Designing a minibinder against a DUF488 domain-containing protein

A site built from helices, strands and loops poses a mixed chemical problem. A binder has to shelter oily side chains from water, give buried polar groups new partners, and fit the surface without crowding it. The target here is a DUF488 domain-containing protein from a marine sediment metagenome, possibly just one domain of the full protein, and the binder is a 70-residue helical minibinder. All structures and changes in binding come from a computational model that assesses predicted interfaces, and none has been measured.

Target sequence: MILEGYFAKINDYTEDELKLCVASSYPFFVKKGRMTHFPSLAPSEELLRGYKAGEVTWEQYTDKFTDEMRRWMSKQSLKWLKQRDKVGDMIRLLCYERADDRKCHRFLLLDILNSMEDE

Starting binder sequence: SEEEKRRIAKQIVREIGAKTLQALLKEAKEVIEKMRKEGYSEEEIEEVKKFYESMIEAILNHTNSILKKL

A model of the two together, with the target as the first chain:
């Protein structure tokens, strides 16, 4: 099962979840070992900055981020996570933003992982 | 006995974790060797090493989390 969350709620998630930091940097306020850092699943700094500055629309961000996830390392991360999901692991993708409007790359990752075919 | 069942469960979890880790380390070695033969830069190879290190850490953390519950 693939779930999402954000760092401020990490104490609310169960221990047996595979917790992944999908931000480009690991948050200083989360003890090391609580999450595994997967920077290959974070947006590029340029893309995120452009979106936050209003230079890139959410629609453009979605397209560009999806293209970024086609890089070899990003694809391997996604394939590995899909395999963990297939064998029954609980996966939680975590980033900084609460994102009440769901405009965060972690939701795009959910869509990608849920649409991937099992091998 | 319930104590014996718990011991067997822990042994199974450790064995699965070890086999998964062993397979991942073998894959990492093969991929990195191929990259060196194909002339990838040291920076590119280091990025791939960090990727595999993240996956290794995920396996270890997950395995340890399960063992603590048993």
């Amino acid at each position: 099962m693939i779930l999402e969350g954000y760092f401020a709620k990490i104490n609310d998630y169960t221990e047996d979840e595979l917790k992944l930091c999908v931000a480009s940097s690991y948050p200083f306020f989360v003890k090391k070992g609580r999450m595994t850092h997967f920077p290959s699943l974070a947006p590029s700094e340029e893309l995120l900055r452009g979106y936050k500055a209003g230079e890139v629309t959410w629609e453009q961000y979605t397209d560009k981020f999806t293209d970024e996830m086609r890089r070899w390392m990003s694809k391997q991360s996604l394939k590995w996570l899909k395999q963990r999901d297939k064998v029954g692991d609980m996966i939680r993708l975590l980033c900084y933003e609460r994102a009440d409007d769901r405009k965060c790359h972690r939701f795009l990752l959910l869509d990608i992982l849920n649409s991937m075919e099992d091998e | 006995s319930e104590e014996e069942k718990r011991r067997i469960a822990k042994q199974i979890v450790r064995e699965i974790g070890a086999k998964t880790l062993q397979a991942l380390l073998k894959e990492a070695k093969e991929v990195i060797e191929k990259m060196r033969k194909e002339g990838y830069s040291e920076e590119e190879i280091e990025e791939v090493k960090k990727f595999y290190e993240s996956m290794i850490e995920a396996i270890l953390n997950h395995t340890n989390s399960i063992l603590k519950k048993l």

Every substitution is made in the binder, on the best design so far. The model cannot place the starting design on the target with any confidence.

According to the structural model, Met55Trp, in the binder's second helix, leaves binding about the same. Tryptophan offers a broader nonpolar face than methionine, but neither form settles into a reliable position, so there are no contacts to compare. Met55 stays.

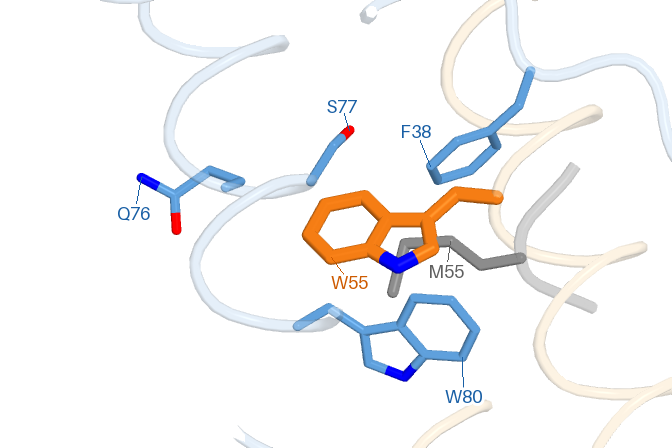
Met55Trp near target Phe38, Gln76, Ser77 and Trp80, with the old side chain gray, the new one orange and target residues blue. The close-ups each come from a single predicted structure, whose polar contacts are dashed; the text counts only contacts that most of the models share.

Predicted binding with Glu47Gln holds. This substitution in the second helix removes a negative charge while keeping the side chain's size. The placement remains uncertain, and Glu47 is retained.

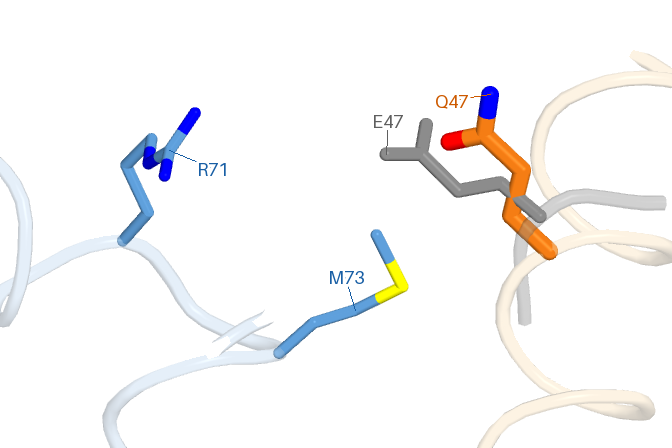
Glu47Gln with target Arg71 and Met73.

Against the target, the Ala58Leu form is predicted to perform worse than the best design so far. Leucine adds branched bulk to the second helix, but with neither form docked convincingly, no contact explains the loss. Ala58 stays.

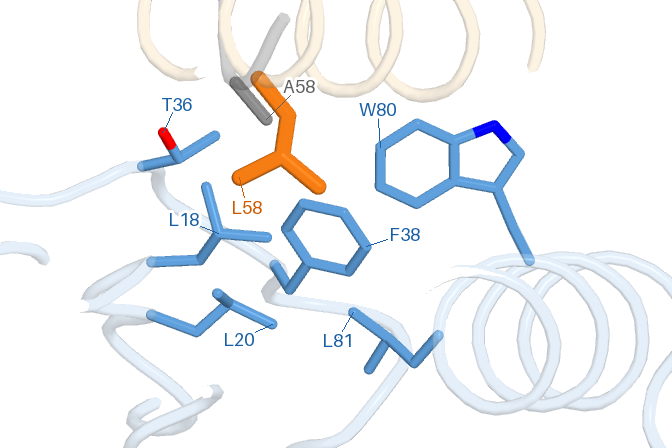
Ala58Leu with target Leu18, Leu20, Thr36, Phe38, Trp80 and Leu81.

The Ser54Phe variant is modelled as the weaker binder. A small hydroxyl-bearing side chain on the second helix gives way to an aromatic ring. Again there is no trustworthy arrangement from which to read a cause, and the serine is kept.

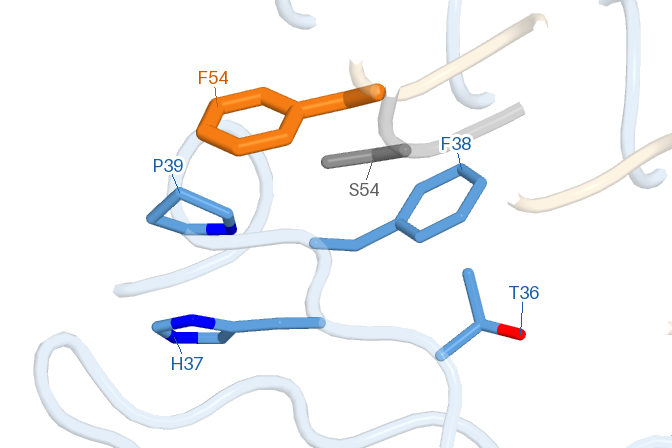
Ser54Phe with target Thr36, His37, Phe38 and Pro39.

Should His62Arg be adopted, the target is expected to be held far more tightly. With histidine, the binder has no dependable placement. With arginine it docks, and the new side chain reaches from the second helix to lie along target Asp16, Glu17 and Leu18 and form a salt bridge with Asp89. Arginine is longer than histidine and reliably positive, so it probably anchors the binder at this acidic patch. This variant becomes the best design so far.

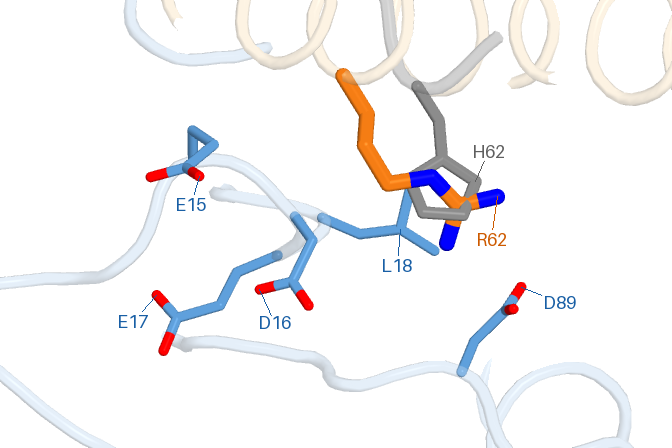
His62Arg with target Glu15, Asp16, Glu17, Leu18 and Asp89.

In the model, Ile16Arg leaves binding essentially unaffected. Neither side chain at this position in the first helix makes lasting contact with the target. An added positive charge seems to offer little without a partner in reach, and Ile16 remains.

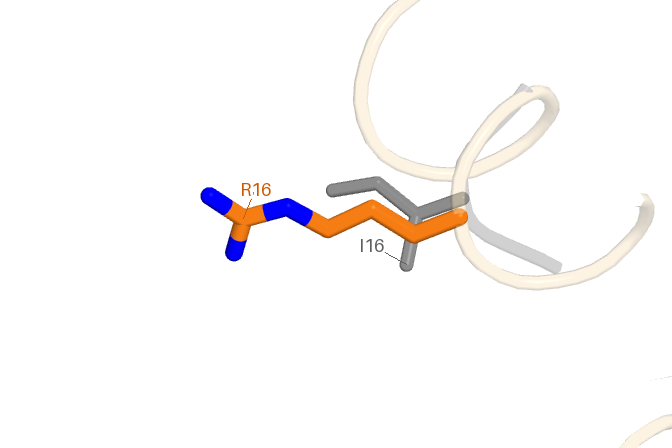
Ile16Arg, with no target residue close enough to be drawn.

Computed binding with Asn61Phe worsens sharply. Asn61, on the second helix, rests against target Gly33 and hydrogen bonds to Thr36 and to the backbone of target Met35. Phenylalanine cannot make those bonds, and the binder shifts so that the ring meets target Asp16, Glu17 and Leu18 instead. Binder Ser54 gains a hydrogen bond to the backbone of target His37, but binder Ala58, Ile59 and Arg62 lose touch with target Thr36, Trp80 and Asp16, respectively. The asparagine likely holds the helix in register against this loop, and it stays.

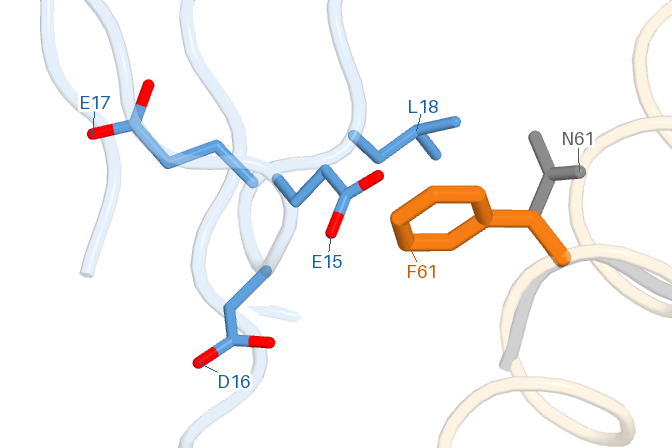
Asn61Phe with target Glu15, Asp16, Glu17 and Leu18, the old binder laid onto the new pose.

The Phe51Ile form is predicted to outperform the best design so far. Phe51, on the second helix, touches target Met73, Gln76 and Ser77, whereas isoleucine touches only Met73. Elsewhere, binder Glu47 now meets Met73, and binder Ser54 hydrogen bonds to the backbone of target His37. A more compact nonpolar side chain may let the neighbouring residues seat better, even though it touches less of the target itself. Ile51 is carried forward.

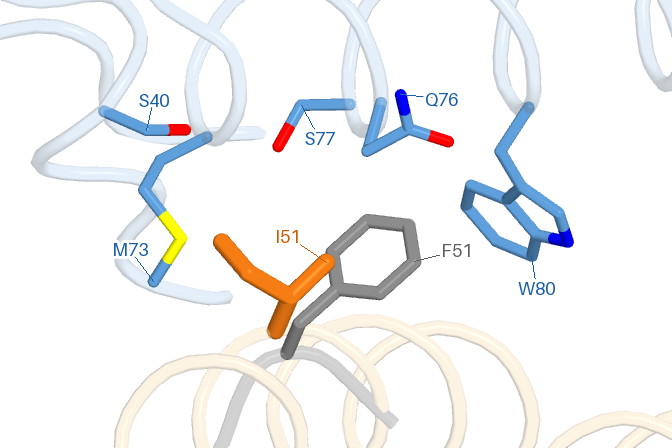
Phe51Ile with target Ser40, Met73, Gln76, Ser77 and Trp80.

The Met55Arg variant is the weaker binder in the prediction. In the docked design, Met55 lies against target Trp80, a natural partner for a flexible, nonpolar chain. Arginine finds no steady contact, and the binder takes up a different position. A charged group is probably costly to bury beside this ring, so Met55 is kept.

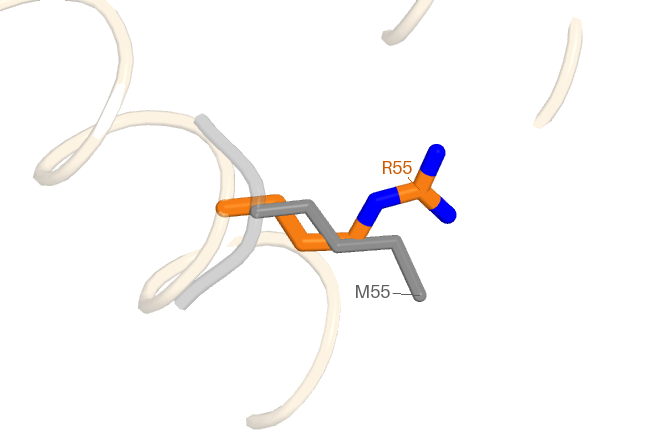
Met55Arg, with the old binder laid onto the new pose and no target residue close enough to be drawn.

With Ile51Leu, the target is expected to be held about equally tightly. Leucine keeps the contact with target Met73 and also reaches Gln76 and Ser77, without evident benefit. Either branching of a medium-sized aliphatic chain appears to fit, and Ile51 stays.

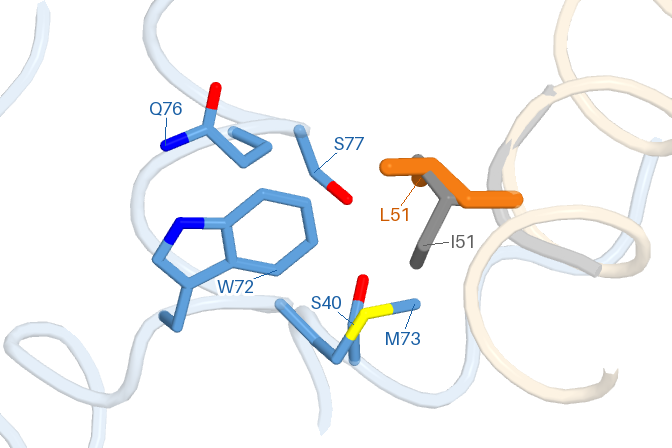
Ile51Leu with target Ser40, Trp72, Met73, Gln76 and Ser77.

According to the model, Met35Phe increases binding to the target. The binder's Met35, in the first helix, has no stable contact, but phenylalanine rests against target Trp72, and binder Val31 joins it there. At the far end of the interface, binder Lys69 trades a contact with target Glu15 for a salt bridge to Asp16 and a hydrogen bond to the backbone of Thr14. Covering the tryptophan with another aromatic ring is a plausible source of the gain, though the lysine may contribute. This is now the best design so far.

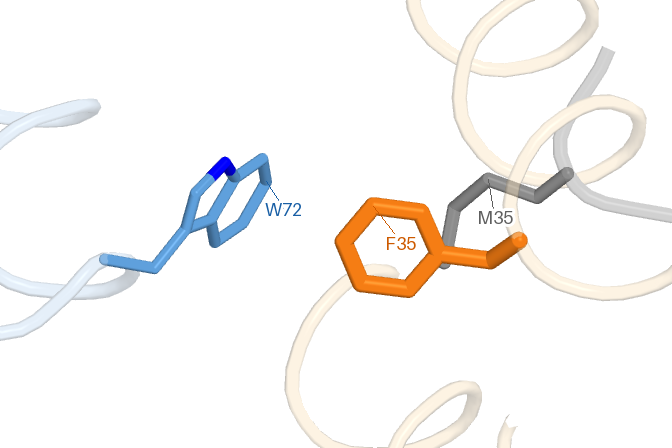
Met35Phe with target Trp72.

Predicted binding with Ser54His is roughly unchanged. Serine touches target Phe38 and hydrogen bonds to the backbone of His37, while histidine gives up that bond and touches Phe38 and Pro39. Binder Lys69 loses its bonds to target Thr14 and Asp16, but binder Ser65 gains one to the backbone of target Glu15. The exchanges may simply balance, and Ser54 remains.

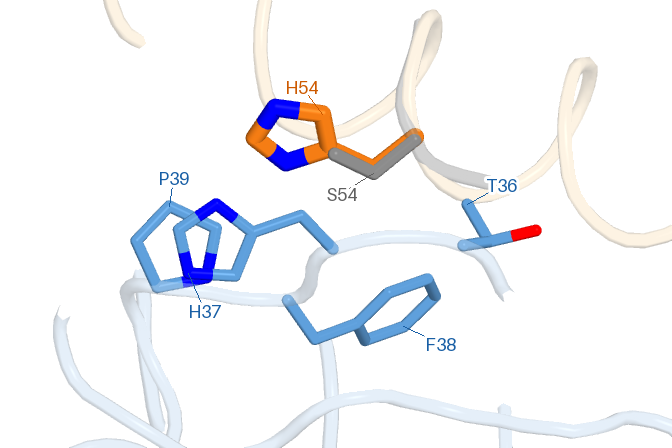
Ser54His with target Thr36, His37, Phe38 and Pro39.

Against the target, the Glu47Phe form is computed to do far worse than the best design so far. Glutamate touches only target Met73. The ring also reaches Pro39 and Ser40, and binder Lys50 and Ile51 gain contacts in that area. Meanwhile binder Leu24, Val48 and Ala58 come away from target Trp80, Trp72 and Thr36, respectively. The bulky ring seems to win local contacts at the expense of the wider fit, and Glu47 stays.

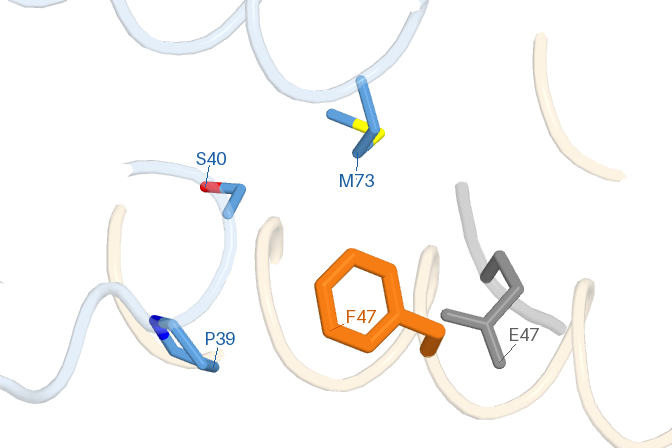
Glu47Phe with target Pro39, Ser40 and Met73.

The Ile51Ser variant is predicted to be the weaker binder. Serine only grazes target Met73, Gln76 and Ser77, and binder Val48 also loses its contact with Met73. A small polar side chain probably leaves the methionine poorly covered. Ile51 is retained.

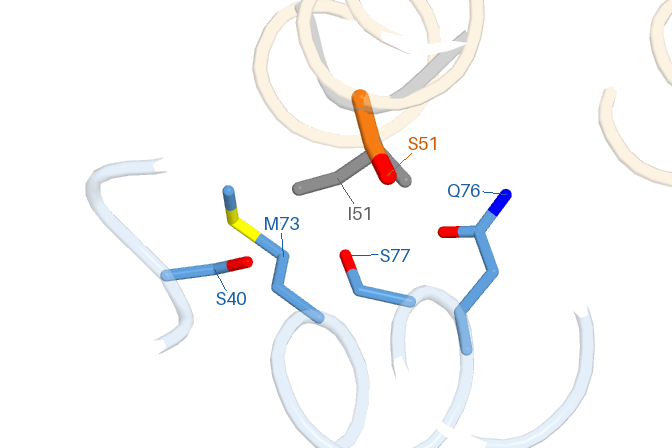
Ile51Ser with target Ser40, Met73, Gln76 and Ser77.

Should Ile51Phe be adopted, the modelled hold on the target becomes far weaker. This restores the original residue in a design that now carries Phe35. The ring again touches target Met73, Gln76 and Ser77, but binder Val48 loses Met73, and binder Lys69 swaps its bonds to target Thr14 and Asp16 for contact with Glu15. Leucine reaches the same residues as the ring without penalty, so the likely trouble is phenylalanine's size and flat shape. Ile51 stays.

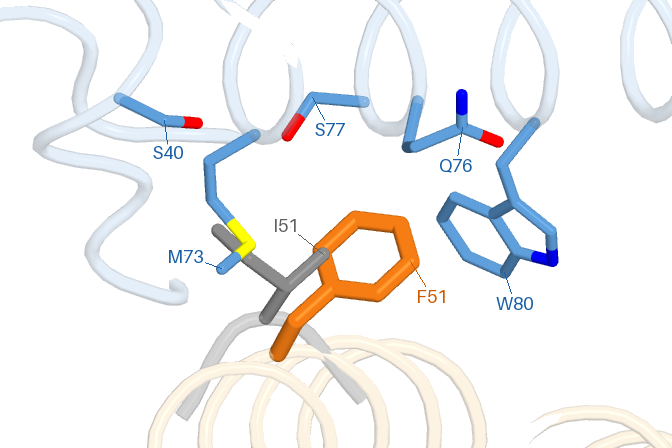
Ile51Phe with target Ser40, Met73, Gln76, Ser77 and Trp80.

The structural model indicates that Arg62Asn greatly decreases binding. Arginine spans target Asp16, Glu17 and Leu18 and pairs with Asp89, despite the nearby positive charge of target Arg84. The short, neutral asparagine retains only Leu18. Binder Asn61 also loses target Gly33 and its hydrogen bond to the backbone of target Met35, and binder Lys69 loses its bond to target Thr14. Together with the histidine result, this suggests that the position needs reach and positive charge, although these variants do not separate the two. Arg62 is kept.

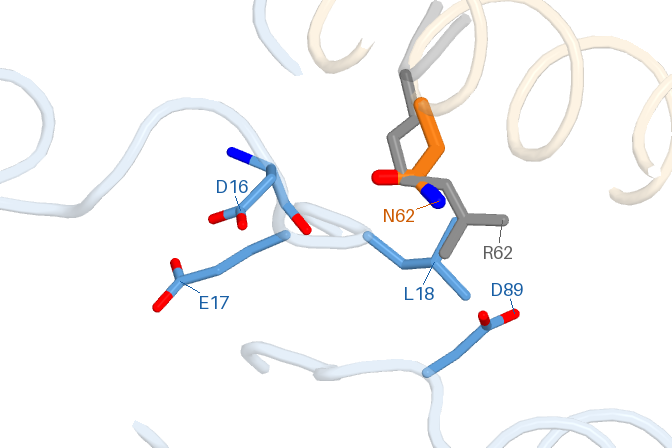
Arg62Asn with target Asp16, Glu17, Leu18 and Asp89.

Computed binding with Glu57Asn holds. Glutamate, on the second helix, leans on target Thr36, which the shorter asparagine hardly reaches, and binder Val48 slips off target Met73. Neither that contact with Thr36 nor the negative charge appears essential. Glu57 stays.

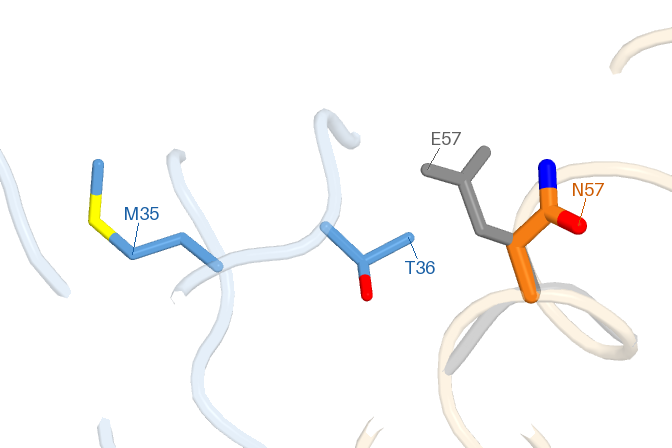
Glu57Asn with target Met35 and Thr36.

The Ile66Val form is predicted to perform on a par with the best design so far. Both side chains, late in the second helix, touch target Asp16, so the extra carbon of isoleucine seems to matter little. Ile66 is retained.

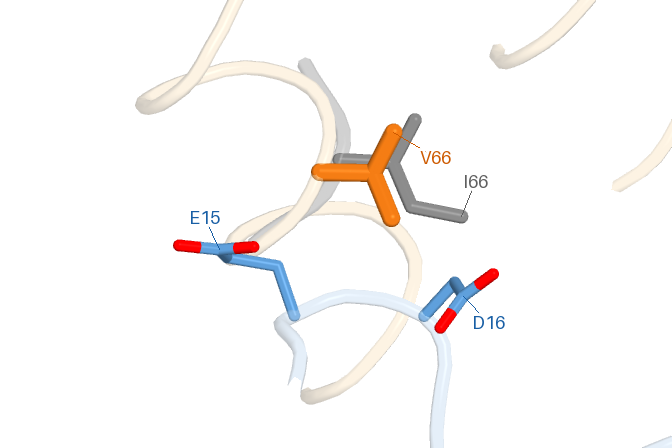
Ile66Val with target Glu15 and Asp16.

The best design overall carries His62Arg, Phe51Ile and Met35Phe. It is predicted to bind far better than the starting design, and its interface is modelled with confidence.

Final binder sequence: SEEEKRRIAKQIVREIGAKTLQALLKEAKEVIEKFRKEGYSEEEIEEVKKIYESMIEAILNRTNSILKKL

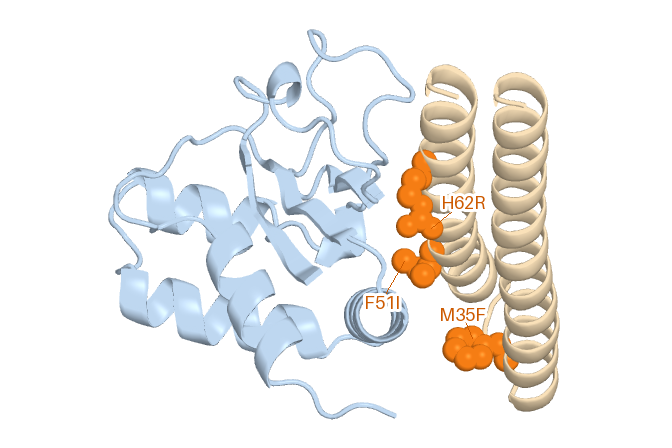
The whole final complex, with the target pale blue, the binder pale orange and the side chains that differ from the start shown as orange spheres.

At the target's acidic patch, the predictions favor a long, positive side chain at binder position 62, where arginine reaches Asp89 and both histidine and asparagine fare far worse. Beside it they favor a compact hydrogen-bonding residue at 61, with asparagine engaging target Thr36 and the backbone of target Met35. Binder Lys69 adds a salt bridge to target Asp16, though it is not tested directly and can rearrange without a net loss.

On the target's helical surface, the predictions favor nonpolar side chains of matched size: an aromatic ring at binder position 35 against Trp72, isoleucine or leucine at 51 against Met73, and methionine at 55 against Trp80. Binder Val31 and Val48 help cover Trp72, and binder Leu24 and Ile59 help cover Trp80. Alanine is preferred to leucine at 58, where it ends up against target Thr36 and Phe38, although that comparison comes from poorly placed designs. Binder positions 16, 57 and 66 tolerate the substitutions tried, and 54 accepts serine or histidine.

The predictions argue against phenylalanine at binder positions 47, 51 and 61 and, less certainly, at 54. They also disfavor a small polar residue at 51 and arginine at 55. A side chain that touches more of this target is not necessarily better, and the favored ones suit their own patch while leaving the rest of the interface seated.